Reading the interface between a minibinder and gp17

The starting design is an 80-residue helical minibinder that lays its first helix across the strands and neighbouring loops of its target, tail completion protein gp17 from Methanobrevibacter sp.

Target sequence: MVNAKKIYSQLLSNARILEIIPEENIFNSYPSLISQFPCIIFLDENQNDIEYADNKSLATRCSVSIHVFSKKIDGYPTTSEIALVVTEVMNNDFWNCSSNGEVSDPQQDVEHRVLNFNKSILY

Starting design: HVELQPHELVFASIFTRFFRRAQRQGQTDVRAVARVMRRSGFPPKERYLERFIAWLRERPDADPALLAFAEAMLAEVRRQ

Predicted complex (target, then binder):
């Protein structure tokens, strides 16, 4: 099980993230009723992945998706710009990005990008 | 006229992504998708679904399969 609070705390404590995303717009699960764009939602993607070596469990594999939302309007940062900073923060904590893609079917002028990260936590 | 707030637009986008993923996997069981959503930390919620469905019904270009899926999910949430 991914420790979502640790991930959230890492994002909140990073000065580069807070320059482009207000602290109140970074959420684990549902955003608040007063939330604004741009915002970040992170979700647990763990499927009980376990890494093995020599038929013994050595680590737990954790997976998280980070959803980045912005607007396709001048004055808003692009989700690519936000994703670059998020990826740097996650890489510095040894998370590996397995995918990064714009979601092509938002229902309005919302820009939506999904990043997937994996990390092996040695037990 | 239904206008979605930012938190409701977030739901609309993420829910649609769960629907598209299920569609690609040939998954028709709304209970299975709801379970995946709950495990991901994004449980389907009645109020969000109601707003999303109302919004979809006003759109002439809305995907009928998405609307039907959202309606089935709402029924499932209410049954619990």
């Amino acid at each position: 099980m991914v420790n979502a609070k640790k991930i959230y705390s890492q994002l909140l404590s990073n000065a580069r993230i807070l320059e482009i995303i207000p602290e109140e717009n970074i959420f684990n699960s549902y955003p608040s009723l007063i939330s604004q764009f741009p915002c970040i939602i992170f979700l647990d993607e763990n499927q009980n992945d376990i890494e093995y070596a020599d038929n013994k469990s050595l680590a737990t594999r954790c997976s998280v998706s980070i959803h980045v939302f912005s607007k396709k309007i001048d004055g808003y940062p692009t989700t690519s710009e936000i994703a670059l900073v998020v990826t740097e923060v996650m890489n510095n904590d040894f998370w590996n990005c397995s995918s990064n893609g714009e979601v092509s079917d938002p229902q309005q002028d919302v820009e939506h990008r999904v990043l997937n990260f994996n990390k092996s936590i040695l037990y | 006229h239904v206008e979605l707030q930012p938190h409701e637009l977030v739901f609309a986008s993420i829910f649609t992504r769960f629907f598209r993923r299920a569609q690609r996997q040939g998954q028709t069981d709304v209970r299975a998708v709801a379970r995946v959503m709950r495990r991901s930390g994004f449980p389907p919620k009645e109020r969000y679904l109601e707003r999303f469905i109302a919004w979809l019904r006003e759109r002439p270009d809305a995907d009928p399969a998405l609307l039907a899926f959202a309606e089935a999910m709402l029924a499932e949430v209410r049954r619990q």

The binder's first helix covers target Phe37, Ile41 and Phe69, while the loop after its second helix meets target Tyr30. All structures and outcomes here come from computer prediction, not measurement. Each trial alters the template, the best design so far, and is compared with it.

Q: Binder Phe11 rests on target Tyr30, Arg21 grazes target Glu45, and Leu66 makes no lasting contact. What verdict would you predict for Phe11Tyr/Arg21His/Leu66Ile?

A: Strongly unfavourable; predicted binding drops sharply. Tyr11 still meets target Tyr30, but the binder moves, and its Leu9 leaves target Phe37 and Gln108. No single change can be blamed.

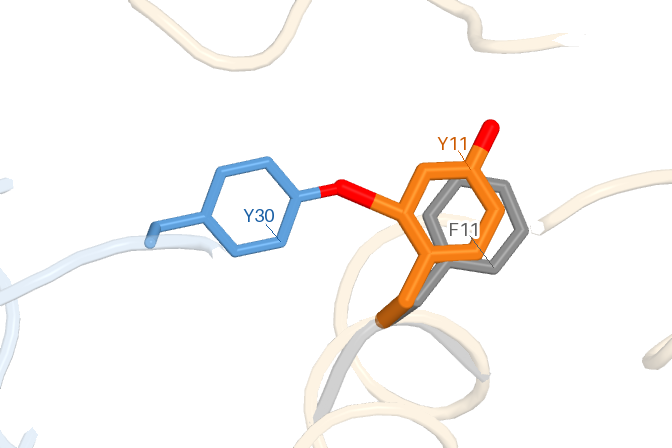
Phe11Tyr beside target Tyr30, with the old binder overlaid on the new pose, the old side chain gray, the new one orange and target residues blue. Dashes in these pictures mark polar contacts in a single prediction; the text goes by what most predictions agree on, which may be fewer bonds.

Q: Binder Tyr48, in the third helix, leans on target Tyr30. Should Tyr48Leu be expected to gain binding?

A: No, it loses much predicted binding. Leu48 makes no lasting contact, and binder His7 lets go of target Leu33. In this template, the ring may help seat the binder.

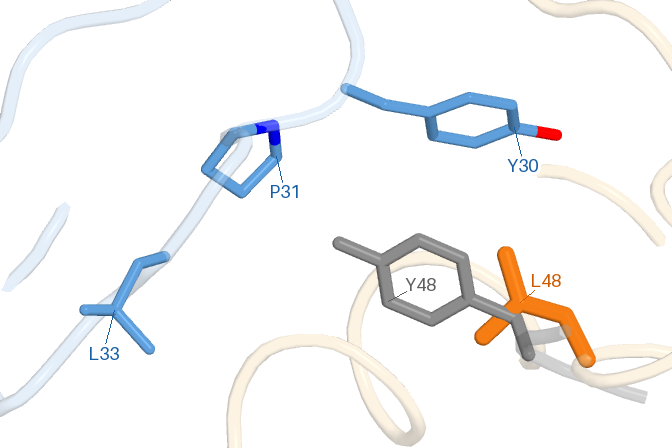
Tyr48Leu with target Tyr30, Pro31 and Leu33.

Q: Binder Leu9 lies against target Phe37 and Gln108. Plainly, is Leu9Phe predicted to help or harm binding?

A: It harms predicted binding greatly, leaving no reliable placement for the binder. A rigid ring may fit this spot less well than leucine.

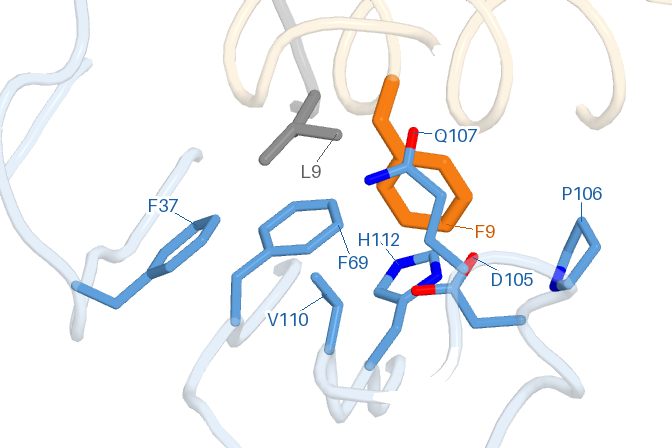
Leu9Phe with target Phe37, Phe69, Gln107 and Val110.

Q: Binder Pro6 touches target Phe37, Ser13 touches target Phe69 and His112, and Ser40 shares a backbone hydrogen bond with target Asp44. Say we engineer Pro6Tyr/Ser13Gln/Ser40Lys. Predicted gain, loss or no real change?

A: A predicted loss. Tyr6 hydrogen-bonds to the backbone of target Leu33 and Ser35, Gln13 keeps its neighbours, and Lys40 trades the backbone bond for a salt bridge to target Asp44. The binder shifts and its His7 loses contacts, which may outweigh the new bonds.

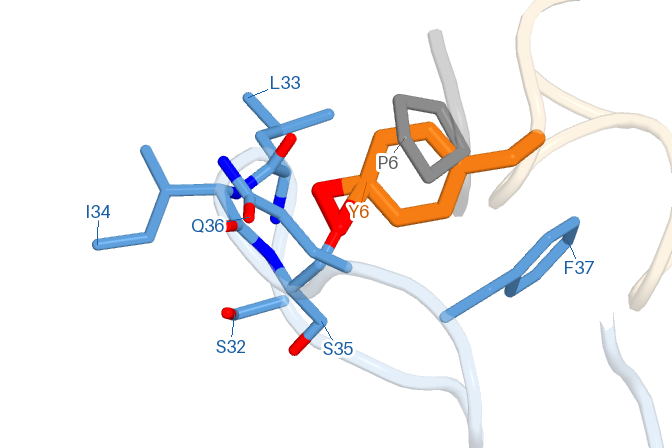
Pro6Tyr with target Leu33, Ser35 and Phe37.

Q: Binder Phe42 nestles against target Ser29, Tyr30 and Leu43. Does Phe42Met reduce predicted affinity?

A: Yes, it seems to decrease. Met42 keeps only target Tyr30, and binder Gly41 loses its backbone bond to target Ser29. The broad ring probably fills this site better.

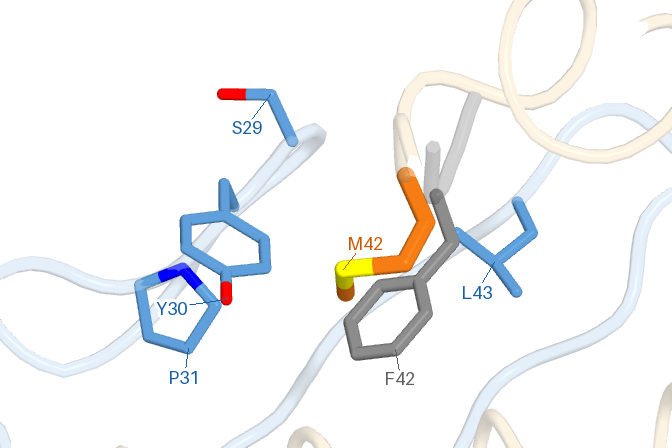
Phe42Met with target Ser29, Tyr30 and Leu43.

Q: Binder His7 touches target Pro31 and hydrogen-bonds to target Leu33's backbone, Ile14 covers target Ile41, His67 and Phe69, and Arg17 meets target Val114. What is the predicted verdict on His7Lys/Ile14Lys/Arg17Tyr?

A: Very unfavourable; predicted binding collapses, with no dependable pose. Lys14 would bring charge onto a largely nonpolar patch, a plausible but unisolated cause.

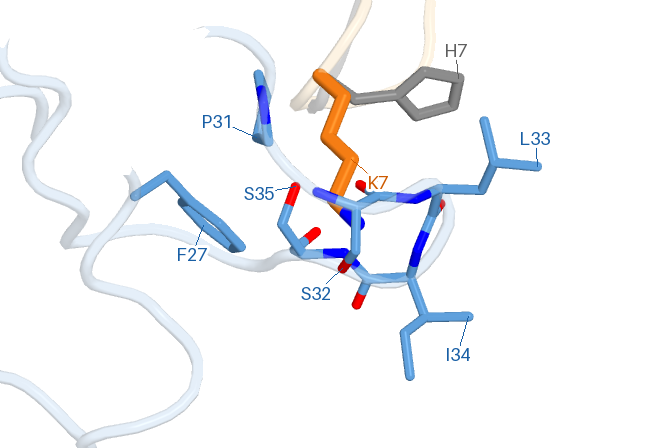
His7Lys overlaid on the earlier pose, with target Pro31, Ser32 and Leu33.

Q: Binder Phe11 rests on target Tyr30, Arg59 brushes target Gln107, and Leu66 has no regular partner. Is Phe11Gln/Arg59Ala/Leu66Ile a predicted gain-of-binding variant?

A: No, the predicted loss is large. Gln11 only skims target Tyr30, Ala59 makes no contact, and the binder shifts. Both Phe11 replacements come with Leu66Ile, so the cause could also lie within the binder's fold.

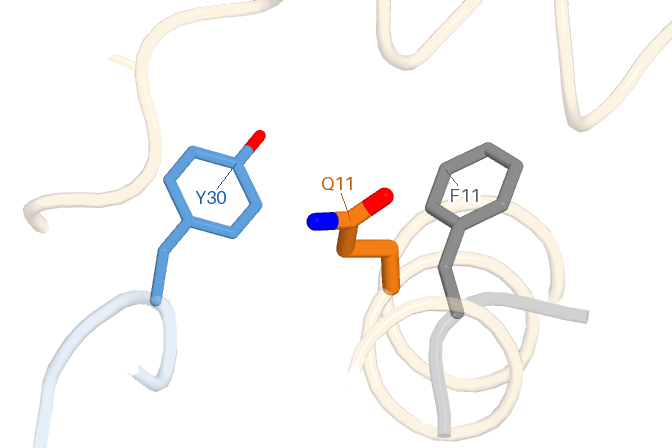
Phe11Gln beside target Tyr30.

Q: Binder Val10 sits among target Pro31, Phe37, Ile41 and Phe69. Would Val10Lys be expected to help or harm binding?

A: It harms modelled binding severely, and no trustworthy pose emerges. This nonpolar pocket probably cannot accommodate a long, charged side chain.

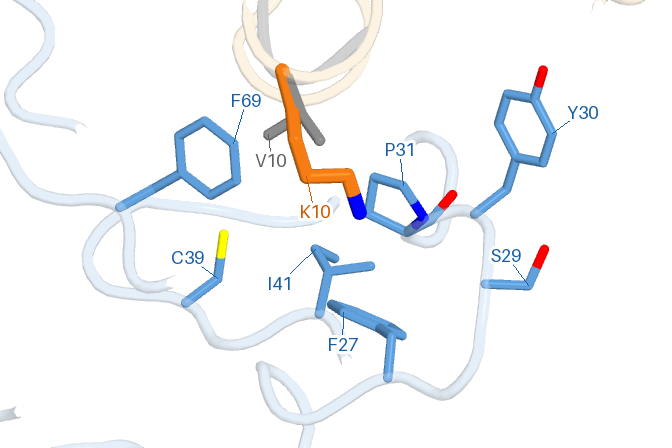
Val10Lys overlaid on the earlier pose, with target Pro31, Ile41 and Phe69.

Q: Binder Gly41, in a loop, hydrogen-bonds through its backbone to target Ser29. Say we introduce Gly41Ile. Gain, loss or no real change in computed binding?

A: A large computed loss, with the binder's position left uncertain. Glycine permits close approaches and backbone angles that branched isoleucine resists, and this turn may need either.

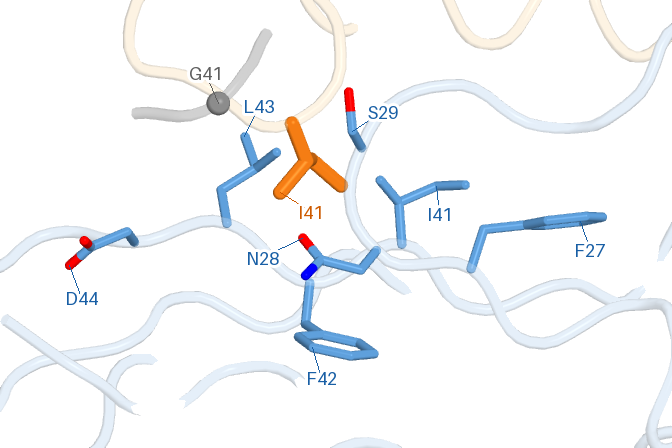
Gly41Ile overlaid on the earlier pose, with target Asn28, Ser29 and Leu43.

Q: Binder Arg39 hydrogen-bonds to target Gln47, Ser40 to target Asp44's backbone, and Tyr48 leans on target Tyr30. Does Arg39Ala/Ser40Asn/Tyr48Glu lower predicted affinity?

A: Yes, it appears to fall. Ala39 loses contact, Asn40 merely brushes target Leu43 and Glu45, Glu48 grazes target Tyr30, and the binder moves. The lost anchors may all contribute.

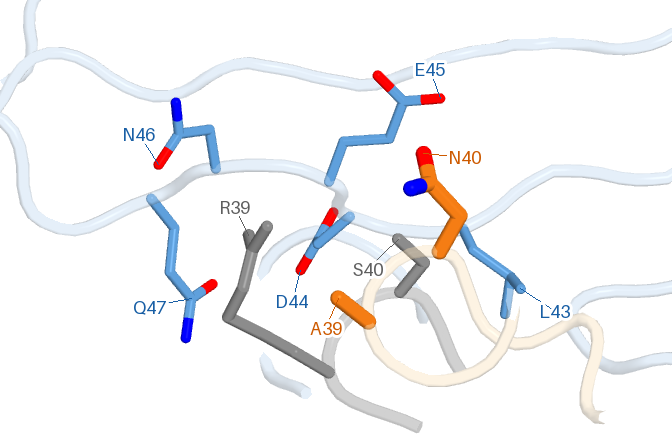
Ser40Asn and Arg39Ala with target Leu43, Asp44, Glu45 and Gln47.

Q: Binder Arg17 meets target Val114, Tyr48 meets target Tyr30, and Trp55 meets target Gln107. What verdict would you predict for Arg17Tyr/Tyr48Leu/Trp55Tyr?

A: Favourable; predicted binding goes up, and this becomes the template. Tyr17 spreads over target His67, Val103, His112 and Val114, Leu48 now reaches target Tyr30, and Tyr55 hydrogen-bonds to target Gln107's backbone. Binder Ser13 also gains a hydrogen bond to target His112. Since Tyr48Leu alone fares badly, the new tyrosines plausibly supply the gain, though neither is isolated.

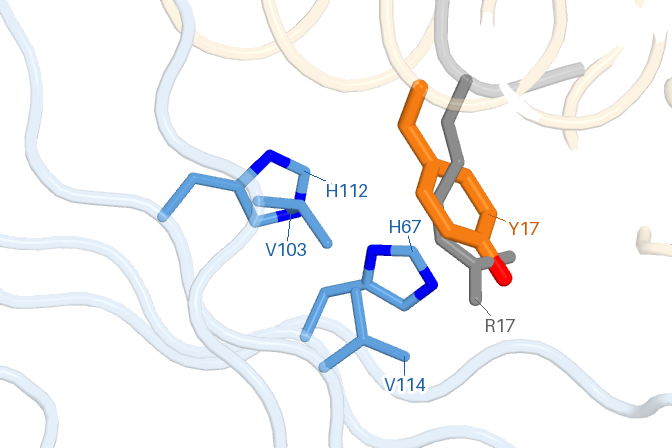
Arg17Tyr with target His67, Val103, His112 and Val114.

Q: Binder Ser13 hydrogen-bonds to target His112, Arg20 forms a salt bridge with target Asp105, and Phe52 touches target Gln108. Should Ser13Asp/Arg20Val/Phe52Tyr be expected to gain binding?

A: No, predicted binding falls steeply. Asp13 loses the hydrogen bond and sits near target Asp105, while Val20 and Tyr52 lose contact. Replacing attraction to that aspartate with repulsion is a likely contributor.

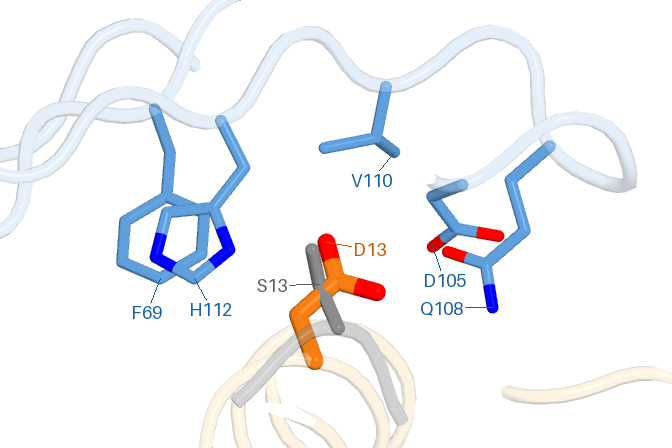
Ser13Asp with target Phe69, Asp105 and His112.

Q: Binder Tyr17 covers target His67, Val103, His112 and Val114, Phe42 touches target Tyr30, Pro31 and Leu43, and Pro43 touches target Tyr30. Plainly, does Tyr17Leu/Phe42Asp/Pro43Arg help or harm predicted binding?

A: It harms predicted binding. Leu17 retains only target Val103, Asp42 keeps only target Tyr30, now with a hydrogen bond, and Arg43 disengages. Reduced coverage by the two former rings may explain it.

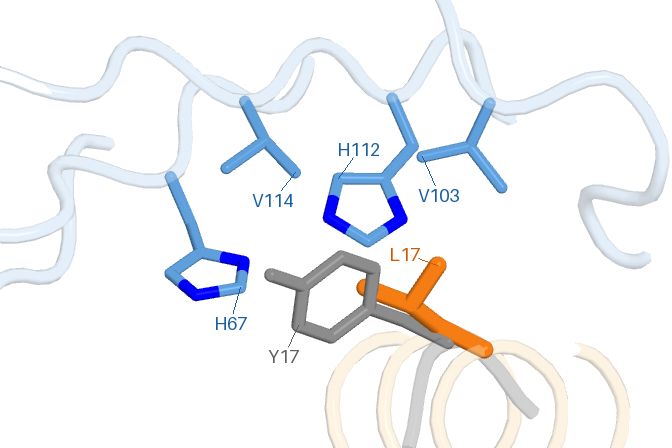
Tyr17Leu with target His67, Val103, His112 and Val114.

Q: Binder Ile14 rests on target Phe69, Lys45 lies along target Tyr30, and Ala32 has no target partner. Say we engineer Ile14Arg/Ala32Glu/Lys45Asp. Predicted gain, loss or no real change?

A: A heavy predicted loss. The binder docks differently, with Arg14 touching target Leu43 and forming a salt bridge to target Glu45, and neither Glu32 nor Asp45 engaged. As with lysine, charge at position 14 is suspect but not isolated.

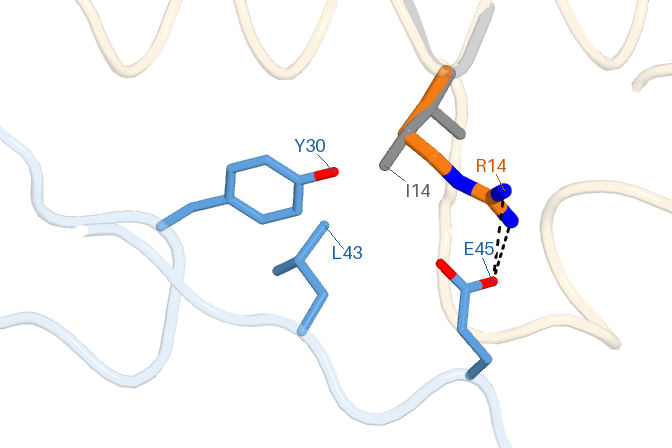
Ile14Arg with target Tyr30, Leu43 and Glu45, the old binder overlaid on the new pose.

Q: Binder Ala65, in the fourth helix, makes no lasting target contact. Does Ala65Glu reduce predicted affinity?

A: No, it seems steady, and the template stays unchanged. Glu65 also lies clear of the target, which probably explains the tolerance.

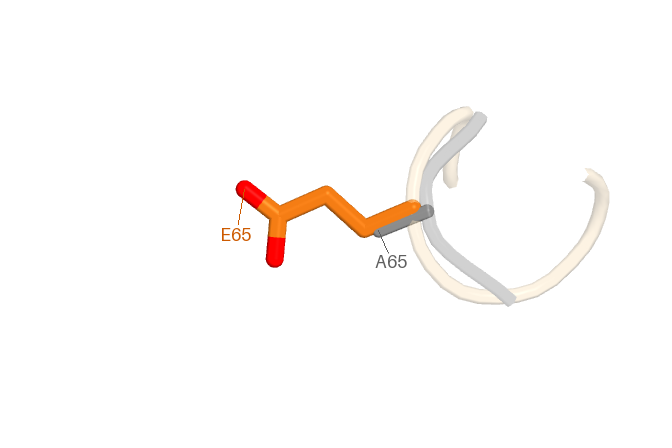
Ala65Glu, with no target residue near enough to draw.

Q: Binder Gln5, just before the first helix, has no regular target partner. What is the predicted verdict on Gln5Pro?

A: Favourable; predicted binding rises, and the change joins the template. Pro5 makes no lasting contact itself, but binder Pro6 gains target Gln36 and binder His7 hydrogen-bonds to target Ser32's backbone. Proline may stiffen the approach to the helix and position these neighbours.

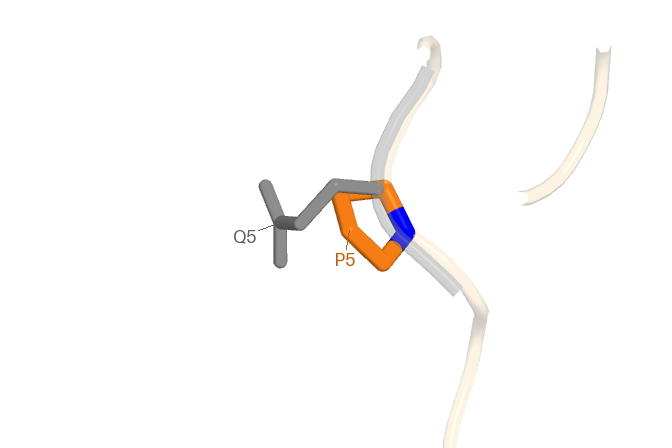
Gln5Pro, with no target residue within drawing range.

Q: Binder Ser40 hydrogen-bonds to target Asp44, Asp61 skims target Gln107, and Asp63 bonds to that glutamine through its backbone. Is Ser40Arg/Asp61His/Asp63Leu a predicted gain-of-binding variant?

A: No, it loses predicted binding. Arg40 only grazes target Leu43 and Asp44, His61 still skims target Gln107, and Leu63 loses its bond. Every larger residue tried at position 40 gives up the backbone pairing, suggesting that small serine fits best, though other changes always accompany them.

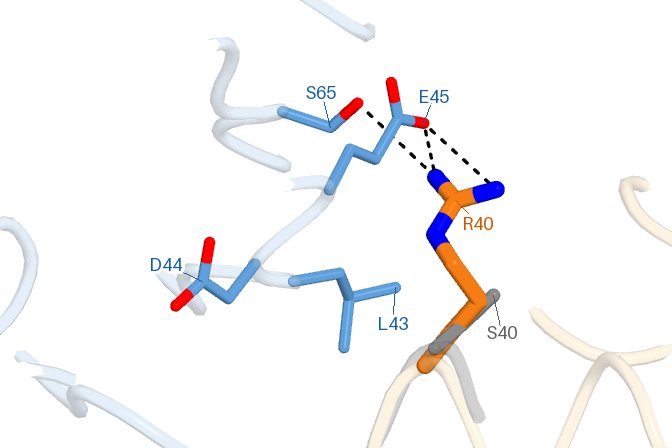
Ser40Arg with target Leu43, Asp44 and Glu45.

Q: Binder Leu9 lies against target Phe37. Is Leu9Arg predicted to help or harm binding?

A: It harms predicted binding. Arg9 leaves target Phe37, touches target Val110 and forms a salt bridge with target Asp109, but approaches positively charged target Lys71. With phenylalanine also losing, the site seems to prefer a moderate-sized aliphatic residue.

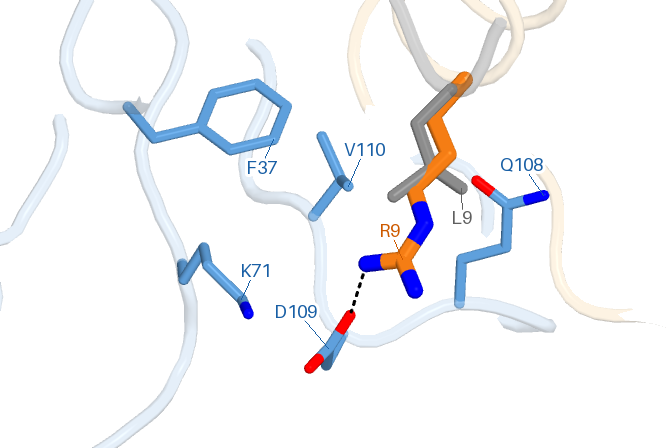
Leu9Arg with target Phe37, Lys71, Asp109 and Val110.

Q: Binder Ala12 touches target Gln108, Phe42 rests on target Tyr30, and Leu56 brushes target Gln107. Say we introduce Ala12Ser/Phe42Asn/Leu56Met. Gain, loss or no real change in computed binding?

A: A computed loss. Ser12 meets target Gln107 instead, Asn42 only skims target Tyr30 and Leu43, and Met56 makes no lasting contact. Losing the ring probably contributes, as it does with Phe42Met.

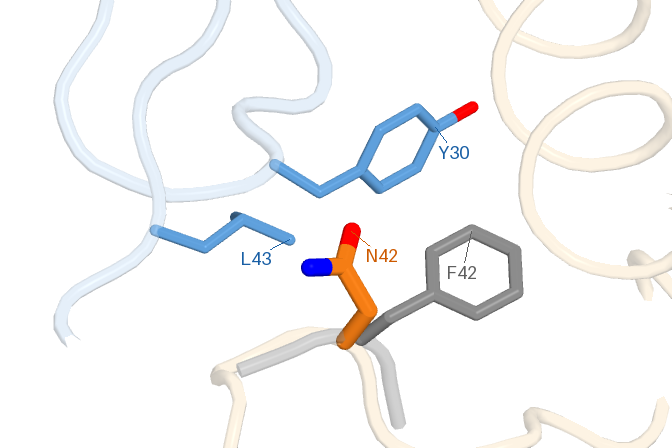
Phe42Asn with target Tyr30 and Leu43.

The best design overall carries Gln5Pro/Arg17Tyr/Tyr48Leu/Trp55Tyr. It has a confidently modelled interface and is predicted to bind far better than the start.

Final design: HVELPPHELVFASIFTYFFRRAQRQGQTDVRAVARVMRRSGFPPKERLLERFIAYLRERPDADPALLAFAEAMLAEVRRQ

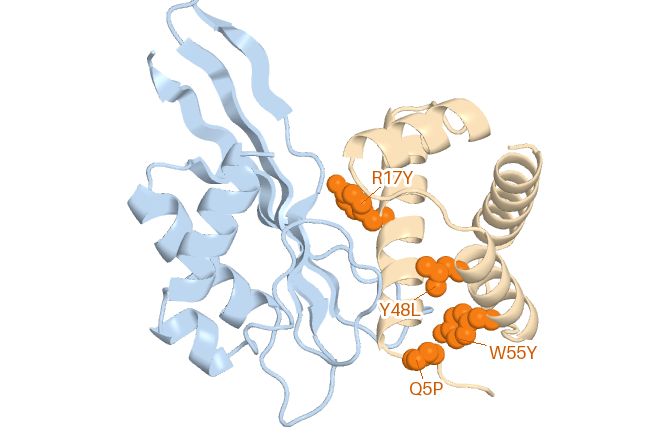
The final complex, with the target pale blue, the binder pale orange and side chains that differ from the start as orange spheres.

The predictions favor a first helix that brings nonpolar side chains to the target's nonpolar face: binder Leu9 on target Phe37, Val10 among target Ile34, Phe37 and Phe69, and Ile14 against target Tyr30, Leu43 and Phe69. Aromatic rings appear to suit binder position 17, over target His67, Val103, His112 and Val114, and position 42, beside target Tyr30. Proline at binder position 5 seems to help Pro6 and His7 engage the target loop from Ser32 to Phe37.

Around this core, they favor well-placed polar partners: binder Ser13 for target His112, Arg20 for target Asp105, Ser40 for target Asp44, and Tyr55 for target Gln107's backbone, although none is tested alone. They argue against charge at binder positions 9 and 10 and probably 14, a phenyl ring at 9, bulk at Gly41, and probably an acid near target Asp105. A new salt bridge is not enough to improve predicted binding when established contacts are given up.